Q: The target is a DUF3775 domain-containing protein from Robiginitomaculum sp.

Target sequence: MVNMEISPDLVNAIIEHAHAFDVKEAETDPDSGSNPTDDGDLDVLQDTPGDLTGADLRAVIEALNVDQAAELVALMWIGRGEYDGQEWAHAVKRARERATGPTSRYLMGVPMLGDYLQDGLQAVLDAGVRDDA

Starting minibinder: SYRERFRRYMAFRDAYRRARRRVDAIPGLSPETKRRLRRRVSEAFASRRRRGEAYAALKRRSLAETFRSAGLDDPMRAFLAWYDAEIARL

Here is the predicted structure of the unmutated complex.
């Protein structure tokens, strides 16, 4: 039996926040005058003054319990192409095993997070994974 | 410049989705090969969002090698010609 603790509605809300965050990140690349090739790909993407999209995304991810957070990581991995949607249970198990720090820090450093989550959710739903509602 | 940021984001997202569809449309791929190509496409586009030209070139080479290791030289050449043209427009 394959279950998903995080509801699709909640994942869609996170996707909306991630897309807004991704649009903000486009501002820092081509015409900003800043060097976009810094060593860290995480912290540079969060620091636009007066813009709360990063804080909103972080807050939504940090409100997840440990099971939902692992599932969110698994959705991103599936959307990115590391696992098939039919490998849901395996991907979630790996996400729990590999959890070493805040999920929000990890996911917010992933470029194109919103697209990966969207593709991952679709793949998992197509494979017949159901929420526990 | 919000309109310009939004236009760039949408153009980039559209190019990424077209790239995924082109990989999915290649006939005769094993599920494993298709998954590996999808992953390399994701990495190549992610490198264009937030990393420098050297890193992007590395990910392009990794994508090419994944095609070649699967014996897909003709599909590789077609894909990369299209990919390079799309990146040049972004």
């Amino acid at each position: 039996m394959v279950n998903m603790e995080i509801s699709p509605d909640l994942v869609n809300a996170i996707i909306e926040h991630a897309h807004a965050f991704d649009v903000k990140e486009a501002e820092t690349d081509p015409d900003s005058g800043s060097n976009p090739t810094d060593d860290g790909d995480l912290d540079v993407l969060q620091d636009t003054p007066g813009d709360l999209t990063g804080a909103d995304l972080r807050a939504v991810i940090e409100a997840l319990n440990v099971d939902q957070a692992a599932e969110l990581v698994a959705l991103m991995w599936i959307g990115r192409g590391e696992y098939d949607g039919q490998e849901w249970a395996h991907a979630v198990k790996r996400a729990r095993e590999r959890a070493t720090g805040p999920t929000s820090r990890y996911l917010m450093g992933v470029p194109m997070l919103g697209d990966y989550l969207q593709d991952g959710l679709q793949a998992v739903l197509d494979a017949g994974v159901r929420d526990d509602a | 410049s919000y309109r310009e940021r939004f236009r760039r984001y949408m153009a980039f997202r559209d190019a990424y989705r077209r790239a995924r569809r082109r990989v999915d449309a290649i006939p005769g791929l094993s599920p494993e090969t298709k998954r590996r190509l999808r992953r390399r496409v994701s990495e190549a586009f992610a490198s264009r969002r937030r990393r420098g030209e050297a890193y992007a070139a590395l990910k392009r080479r990794s994508l090419a090698e994944t095609f070649r290791s699967a014996g897909l030289d003709d599909p590789m050449r077609a894909f990369l010609a299209w990919y390079d043209a799309e990146i040049a427009r972004l």

Every structure and binding outcome here is a computed prediction, with nothing measured.

Does R17N/R39N leave the starting binder's predicted binding intact?

A: No, it impairs it severely. Arg17, on the binder's first helix, forms salt bridges with the target's Asp115 and Asp119 and a hydrogen bond with Gln118. Arg39, on the second helix, rests against target Gly81 and Glu82. Asparagine is shorter and neutral, so lost reach and charge are plausible causes, but the variant has no reliable placement and either change could be responsible.

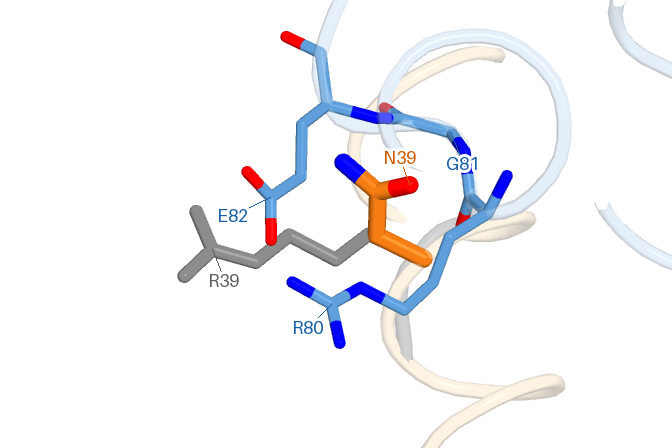
R39N, overlaid on the earlier pose near target Arg80, Gly81 and Glu82, with the old side chain gray, the new one orange and target residues blue. Here and below, any dashes link polar atoms that lie close in one sampled model; the text counts only contacts that most of the models share.

Q: Is A46V predicted to bind better, worse or the same as the working design?

A: Much worse. Ala46, on the binder's second helix, sits against target Pro111. With valine the complex becomes uncertain, which suggests too little room for a branched side chain.

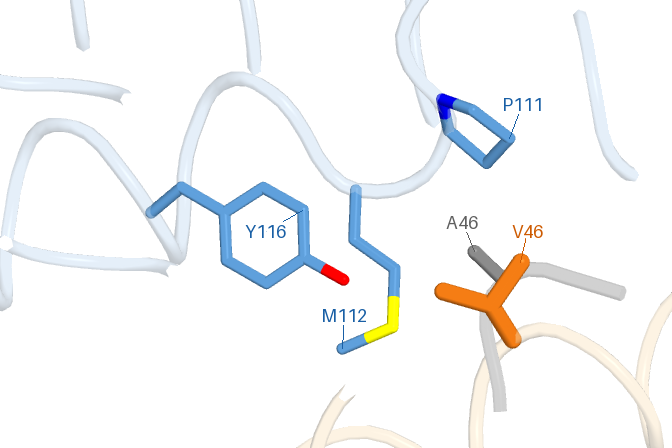
A46V beside target Pro111, Met112 and Tyr116.

Q: Can R17E/R50A out-bind the working design in the predictions?

A: No, it falls far short. Binder Arg50 pairs with target Asp22, hydrogen-bonds to the Gly109 backbone and touches Pro111, and alanine cannot make those polar bonds. Glu17 would bring negative charge toward the target's Asp115 and Asp119. Repulsion is plausible, though no dependable pose emerges to show it.

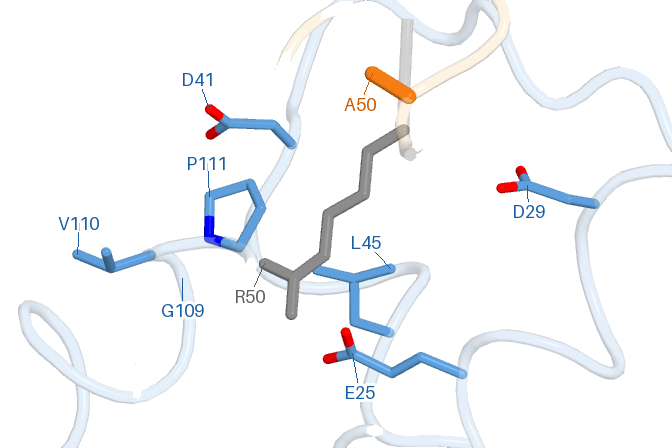
R50A, overlaid on the earlier pose near target Glu25, Gly109 and Pro111.

Q: Does R17E/V23I preserve predicted binding?

A: No, it weakens it greatly, and the docking is uncertain. The binder's Val23, on the first helix, has no lasting target contact. The charge reversal at 17, shared with the previous design, is the likelier cause, although it is never tried alone.

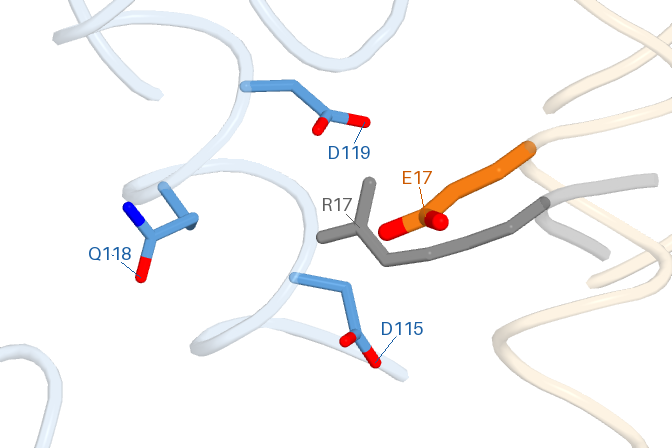
R17E with target Asp115, Gln118 and Asp119.

Q: How does R50Q compare with the working design in predicted binding?

A: About the same. The binder's Gln50 keeps the contact with target Pro111 while giving up the Asp22 salt bridge and the Gly109 hydrogen bond, so those bonds appear dispensable. With no gain, the starting sequence remains the working design.

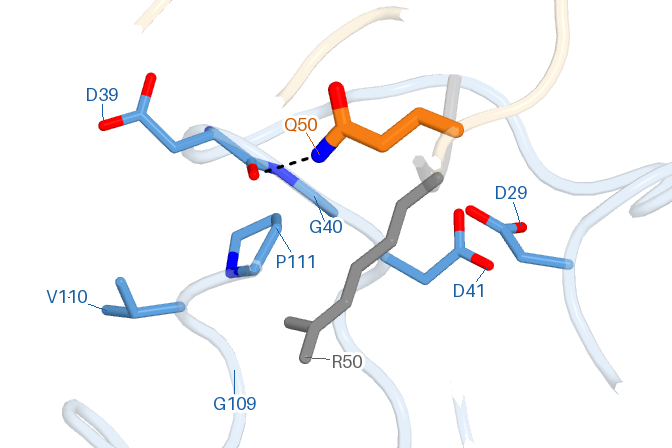
R50Q near target Gly109, Val110 and Pro111.

Q: Is Y9F/R13L expected to out-bind the working design?

A: No, it falls short. On the binder's first helix, Tyr9 hydrogen-bonds to target His19 and lies against Asp22 and Val23. Arg13 touches His19, pairs with Asp115 and hydrogen-bonds to Gln118. Removing both the hydroxyl and the charge probably suits this polar patch poorly, but the new contacts cannot be established.

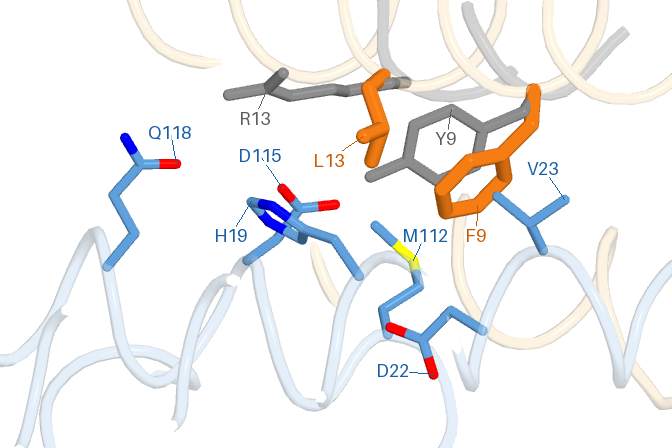
Y9F/R13L near target His19, Asp22, Val23 and Asp115.

Q: Does S42A leave modelled binding intact?

A: No, it impairs it. Ser42, on the binder's second helix, nestles against target Arg80 and Tyr116, bonding to the Arg80 backbone through its side chain and to Tyr116 through its own backbone. Alanine removes only the hydroxyl, yet the placement becomes unreliable, suggesting that this group helps anchor the helix.

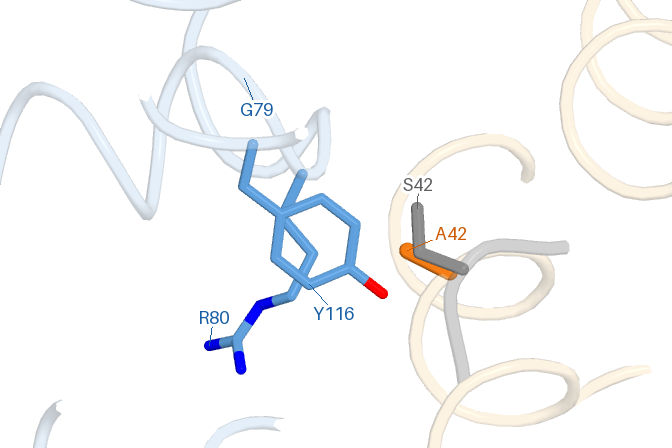
S42A with target Gly79, Arg80 and Tyr116.

Q: Is K34R better, worse or the same for predicted binding?

A: Better. Neither lysine nor arginine at this position on the binder's second helix keeps in touch with the target, so contacts do not explain the gain. K34R joins the working design.

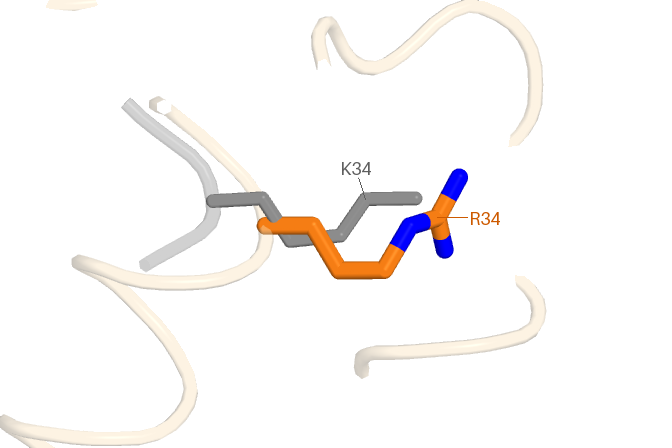
K34R, with no target residue close enough to draw.

Q: Can R48Y beat the working design's predicted binding?

A: No, it falls well short. Arg48, also on the binder's second helix, has no persistent target contact, yet tyrosine leaves the complex poorly defined. An effect on the binder's own structure is possible, but the contacts offer no explanation.

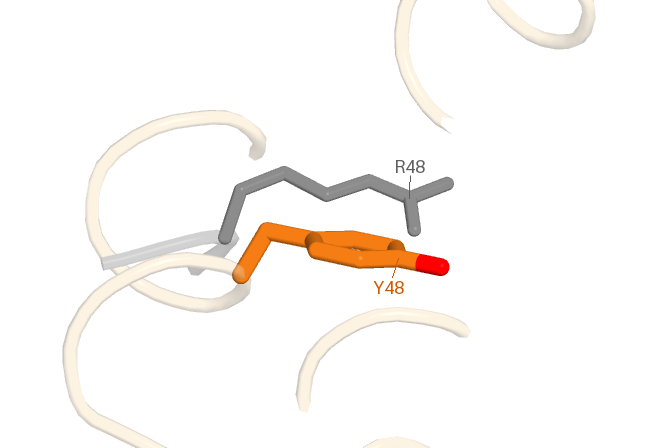
R48Y, with no target residue near enough to show.

Q: Does predicted binding survive Y9F/R13P?

A: No, it suffers badly, and no trustworthy arrangement emerges. The binder again loses the groups that bond to target His19, Asp115 and Gln118. Proline also lacks the backbone hydrogen that a helix needs, which may be why this loss is larger than with Y9F/R13L, though the working design has changed in between.

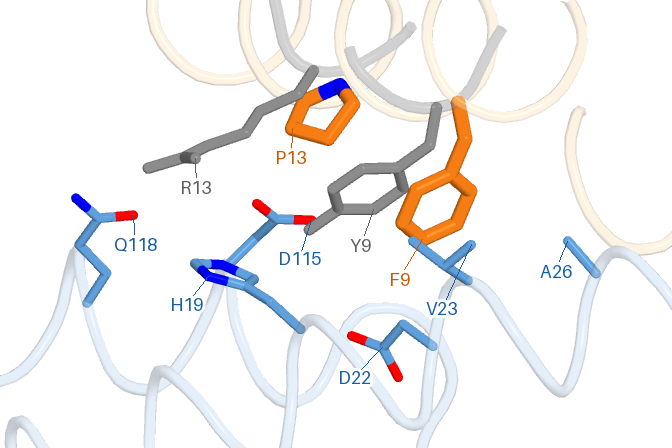
Y9F/R13P near target His19, Val23, Asp115 and Gln118.

Q: Where does Y9F/R20L stand against the working design for predicted binding?

A: Far worse, with an unresolved binding mode. Arg20, on the binder's first helix, hydrogen-bonds to the target's Gly79 backbone and pairs with Asp119, and leucine can do neither. Y9F appears in each of these losses alongside another change, so its own cost is unknown.

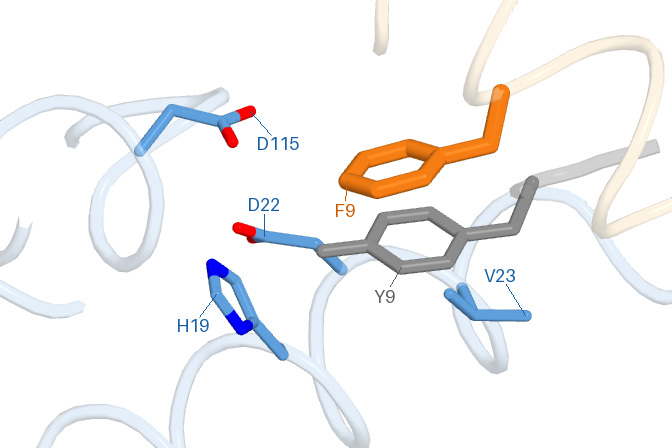
Y9F beside target His19, Asp22 and Val23.

Q: Can R20K/R50F out-bind the working design, as modelled?

A: No, it falls far short. Binder Lys20 keeps the bonds to target Gly79 and Asp119. At binder position 50, arginine in the working design touches target Glu25 and Pro111 and bonds to Gly109; phenylalanine loses that bond and adds contact with Met112.

The pose shifts, bringing binder Tyr16 against target Tyr116 and binder Ala46 against Met112, while binder Arg35 loses its hydrogen bond to the target's Gly81 backbone. Since glutamine is tolerated without the Gly109 bond, the ring's bulk is a more plausible problem, though Lys20 may contribute.

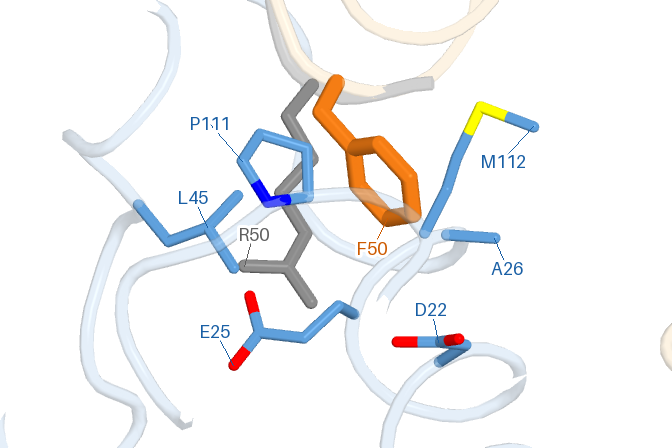
R50F near target Glu25, Pro111 and Met112, with the old binder overlaid on the new pose.

Q: Does F45M/A46P keep predicted binding intact?

A: No, it damages it heavily, leaving the docking in doubt. The binder's Phe45 lies against target Met112, beside the contact between Ala46 and target Pro111. Methionine replaces a flat ring with a flexible chain, and proline may distort the second helix. Either could upset this nonpolar patch.

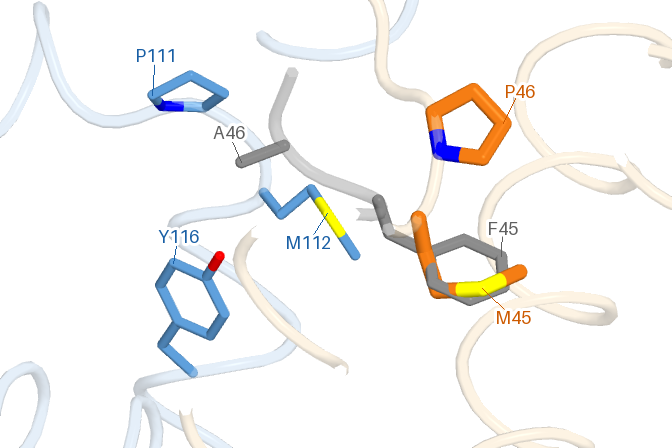
F45M/A46P, overlaid on the earlier pose near target Pro111, Met112 and Tyr116.

Q: Is Y16F/A46H expected to bind better, worse or the same?

A: Much worse, with no clear placement. Tyr16, on the binder's first helix, contacts target Met112 and Asp115, and phenylalanine keeps its ring without the hydroxyl. Histidine at 46 may crowd target Pro111, consistent with the valine result, but the two effects cannot be separated.

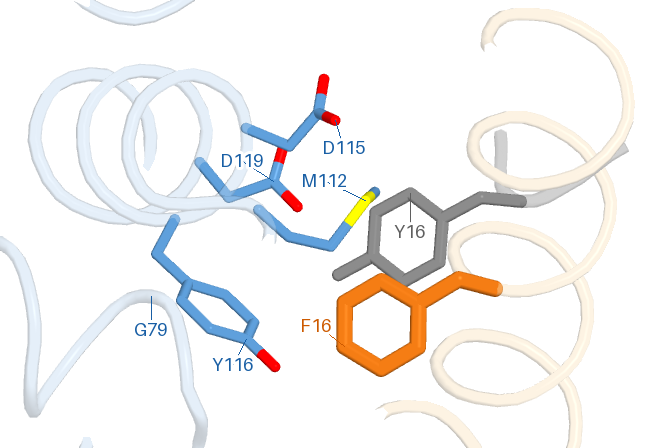
Y16F near target Met112, Asp115 and Asp119.

Q: Can M10Q/S62A surpass the working design in predicted binding?

A: Yes, by a wide margin. Binder positions 10, on the first helix, and 62, on the third, make no sustained target contact before or after. Glutamine is more polar than methionine and alanine favors helices more than serine, so the binder's fold may benefit, but that is conjecture. Both changes are carried forward, with neither credited alone.

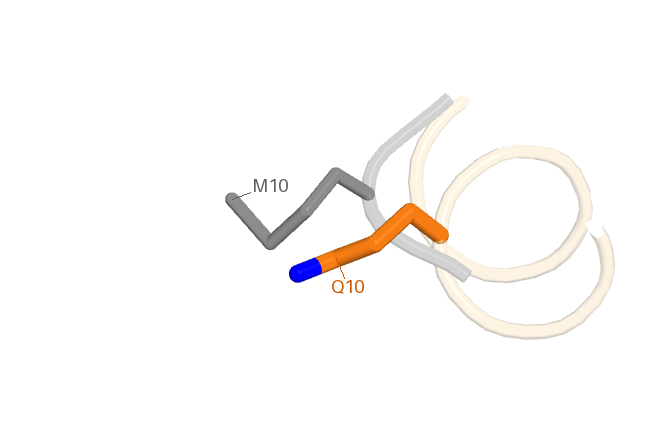
M10Q, with no target residue within drawing range.

Q: Does D14S/A44I leave predicted binding intact?

A: Yes, and it improves it. Binder positions 14 and 44, on the first and second helices, also lack steady target contacts with either old or new residues. Removing a negative charge could suit this acidic target, and isoleucine could support the binder's packing, but contacts confirm neither idea. Both enter the working design.

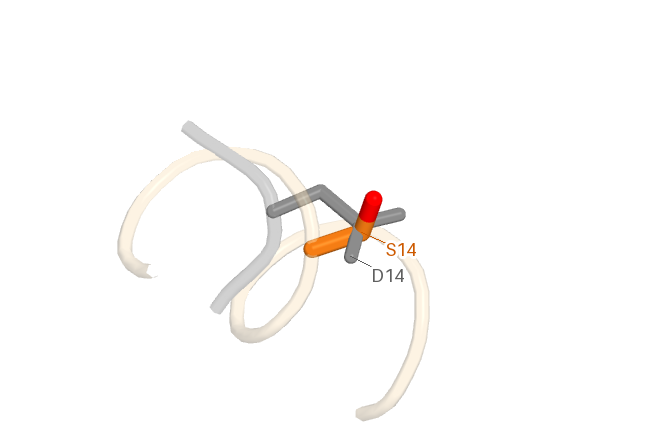
D14S, with no target residue close enough to appear.

Q: Is Y9S/Y16I better, worse or the same in predicted binding?

A: Far worse. Binder Ser9 gives up tyrosine's contacts with target His19, Asp22 and Val23, bonding to Asp115 instead. Binder Ile16 still touches target Met112, but loses Asp115 and the hydrogen bond that Tyr16 makes to Asp119 in the working design.

As the pose shifts, binder Arg13 leaves target His19 and trades its Asp115 salt bridge for Asp119, while binder Arg20 picks up target Arg80. Together, the tyrosines seem to hold the first helix in register.

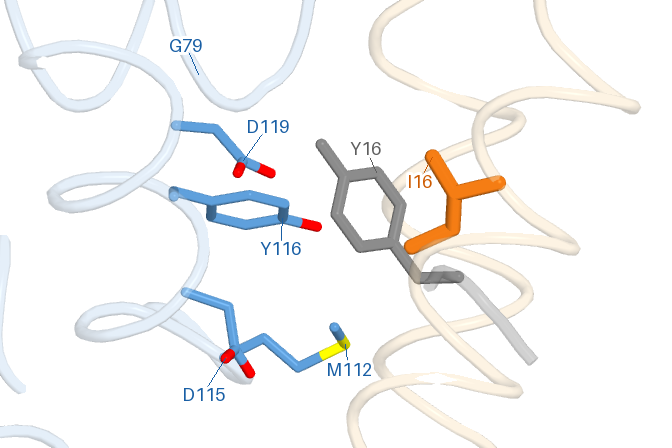
Y16I near target Met112, Asp115 and Asp119.

Q: Can R17K out-bind the working design in the predictions?

A: No, it falls short. Binder Arg17 bridges target Asp115 and Asp119, whereas lysine only grazes Asp115 and Gln118. The charge is unchanged, so arginine's reach and broad hydrogen-bonding tip probably matter.

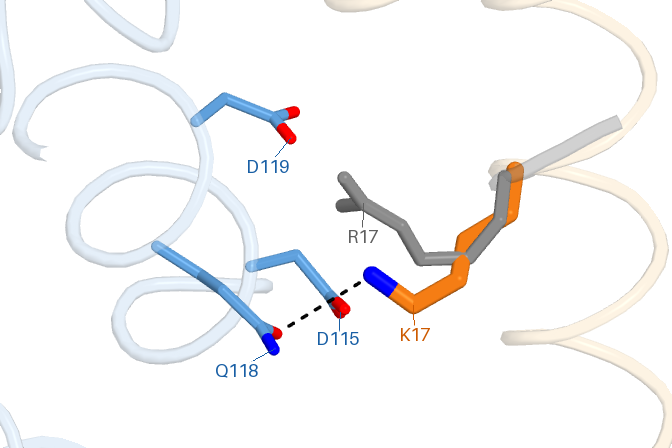
R17K with target Asp115, Gln118 and Asp119.

Q: Which design is best overall, and what does this target want from a binder?

A: The best carries M10Q/D14S/K34R/A44I/S62A. It is predicted to bind far better than the start, with a confidently modelled interface, although none of these changes is in steady contact with the target.

Final sequence: SYRERFRRYQAFRSAYRRARRRVDAIPGLSPETRRRLRRRVSEIFASRRRRGEAYAALKRRALAETFRSAGLDDPMRAFLAWYDAEIARL

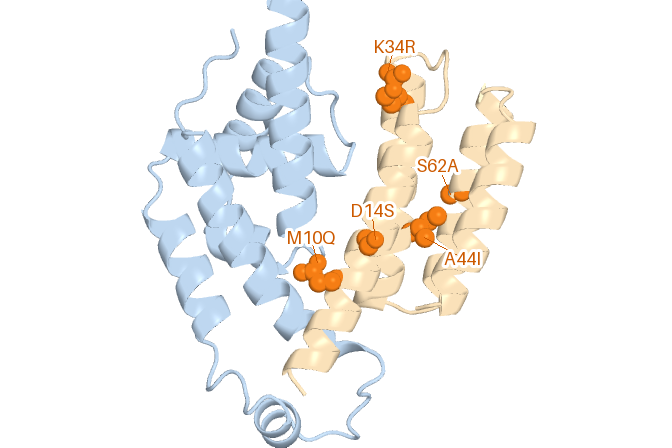
The final complex, with the target pale blue, the binder pale orange and side chains differing from the start as orange spheres.

On the binder's first helix, the predictions favor arginines at 13, 17 and 20, facing the target's acidic Asp115 and Asp119. The evidence is clearest at 17, where even lysine does worse. They also favor keeping Tyr9 against target His19, Asp22 and Val23, and Tyr16 bonded to Asp119, though these are only changed in pairs. Binder Phe12, Tyr16 and Phe45 surround target Met112 with aromatic rings.

On the second helix, they favor Ser42's hydroxyl for the target's Arg80 backbone and a small alanine at 46. Binder Arg35 and Arg39 meet the target loop around Gly81, and position 50 accepts arginine or glutamine beside target Pro111.

The predictions argue against negative charge facing the target's aspartates, prolines in the contact helices, extra bulk at 46, tyrosine at 48 and possibly a ring at 50. They favor preserving the contact face and exploring the positions around it, checking each change, since those can help or harm.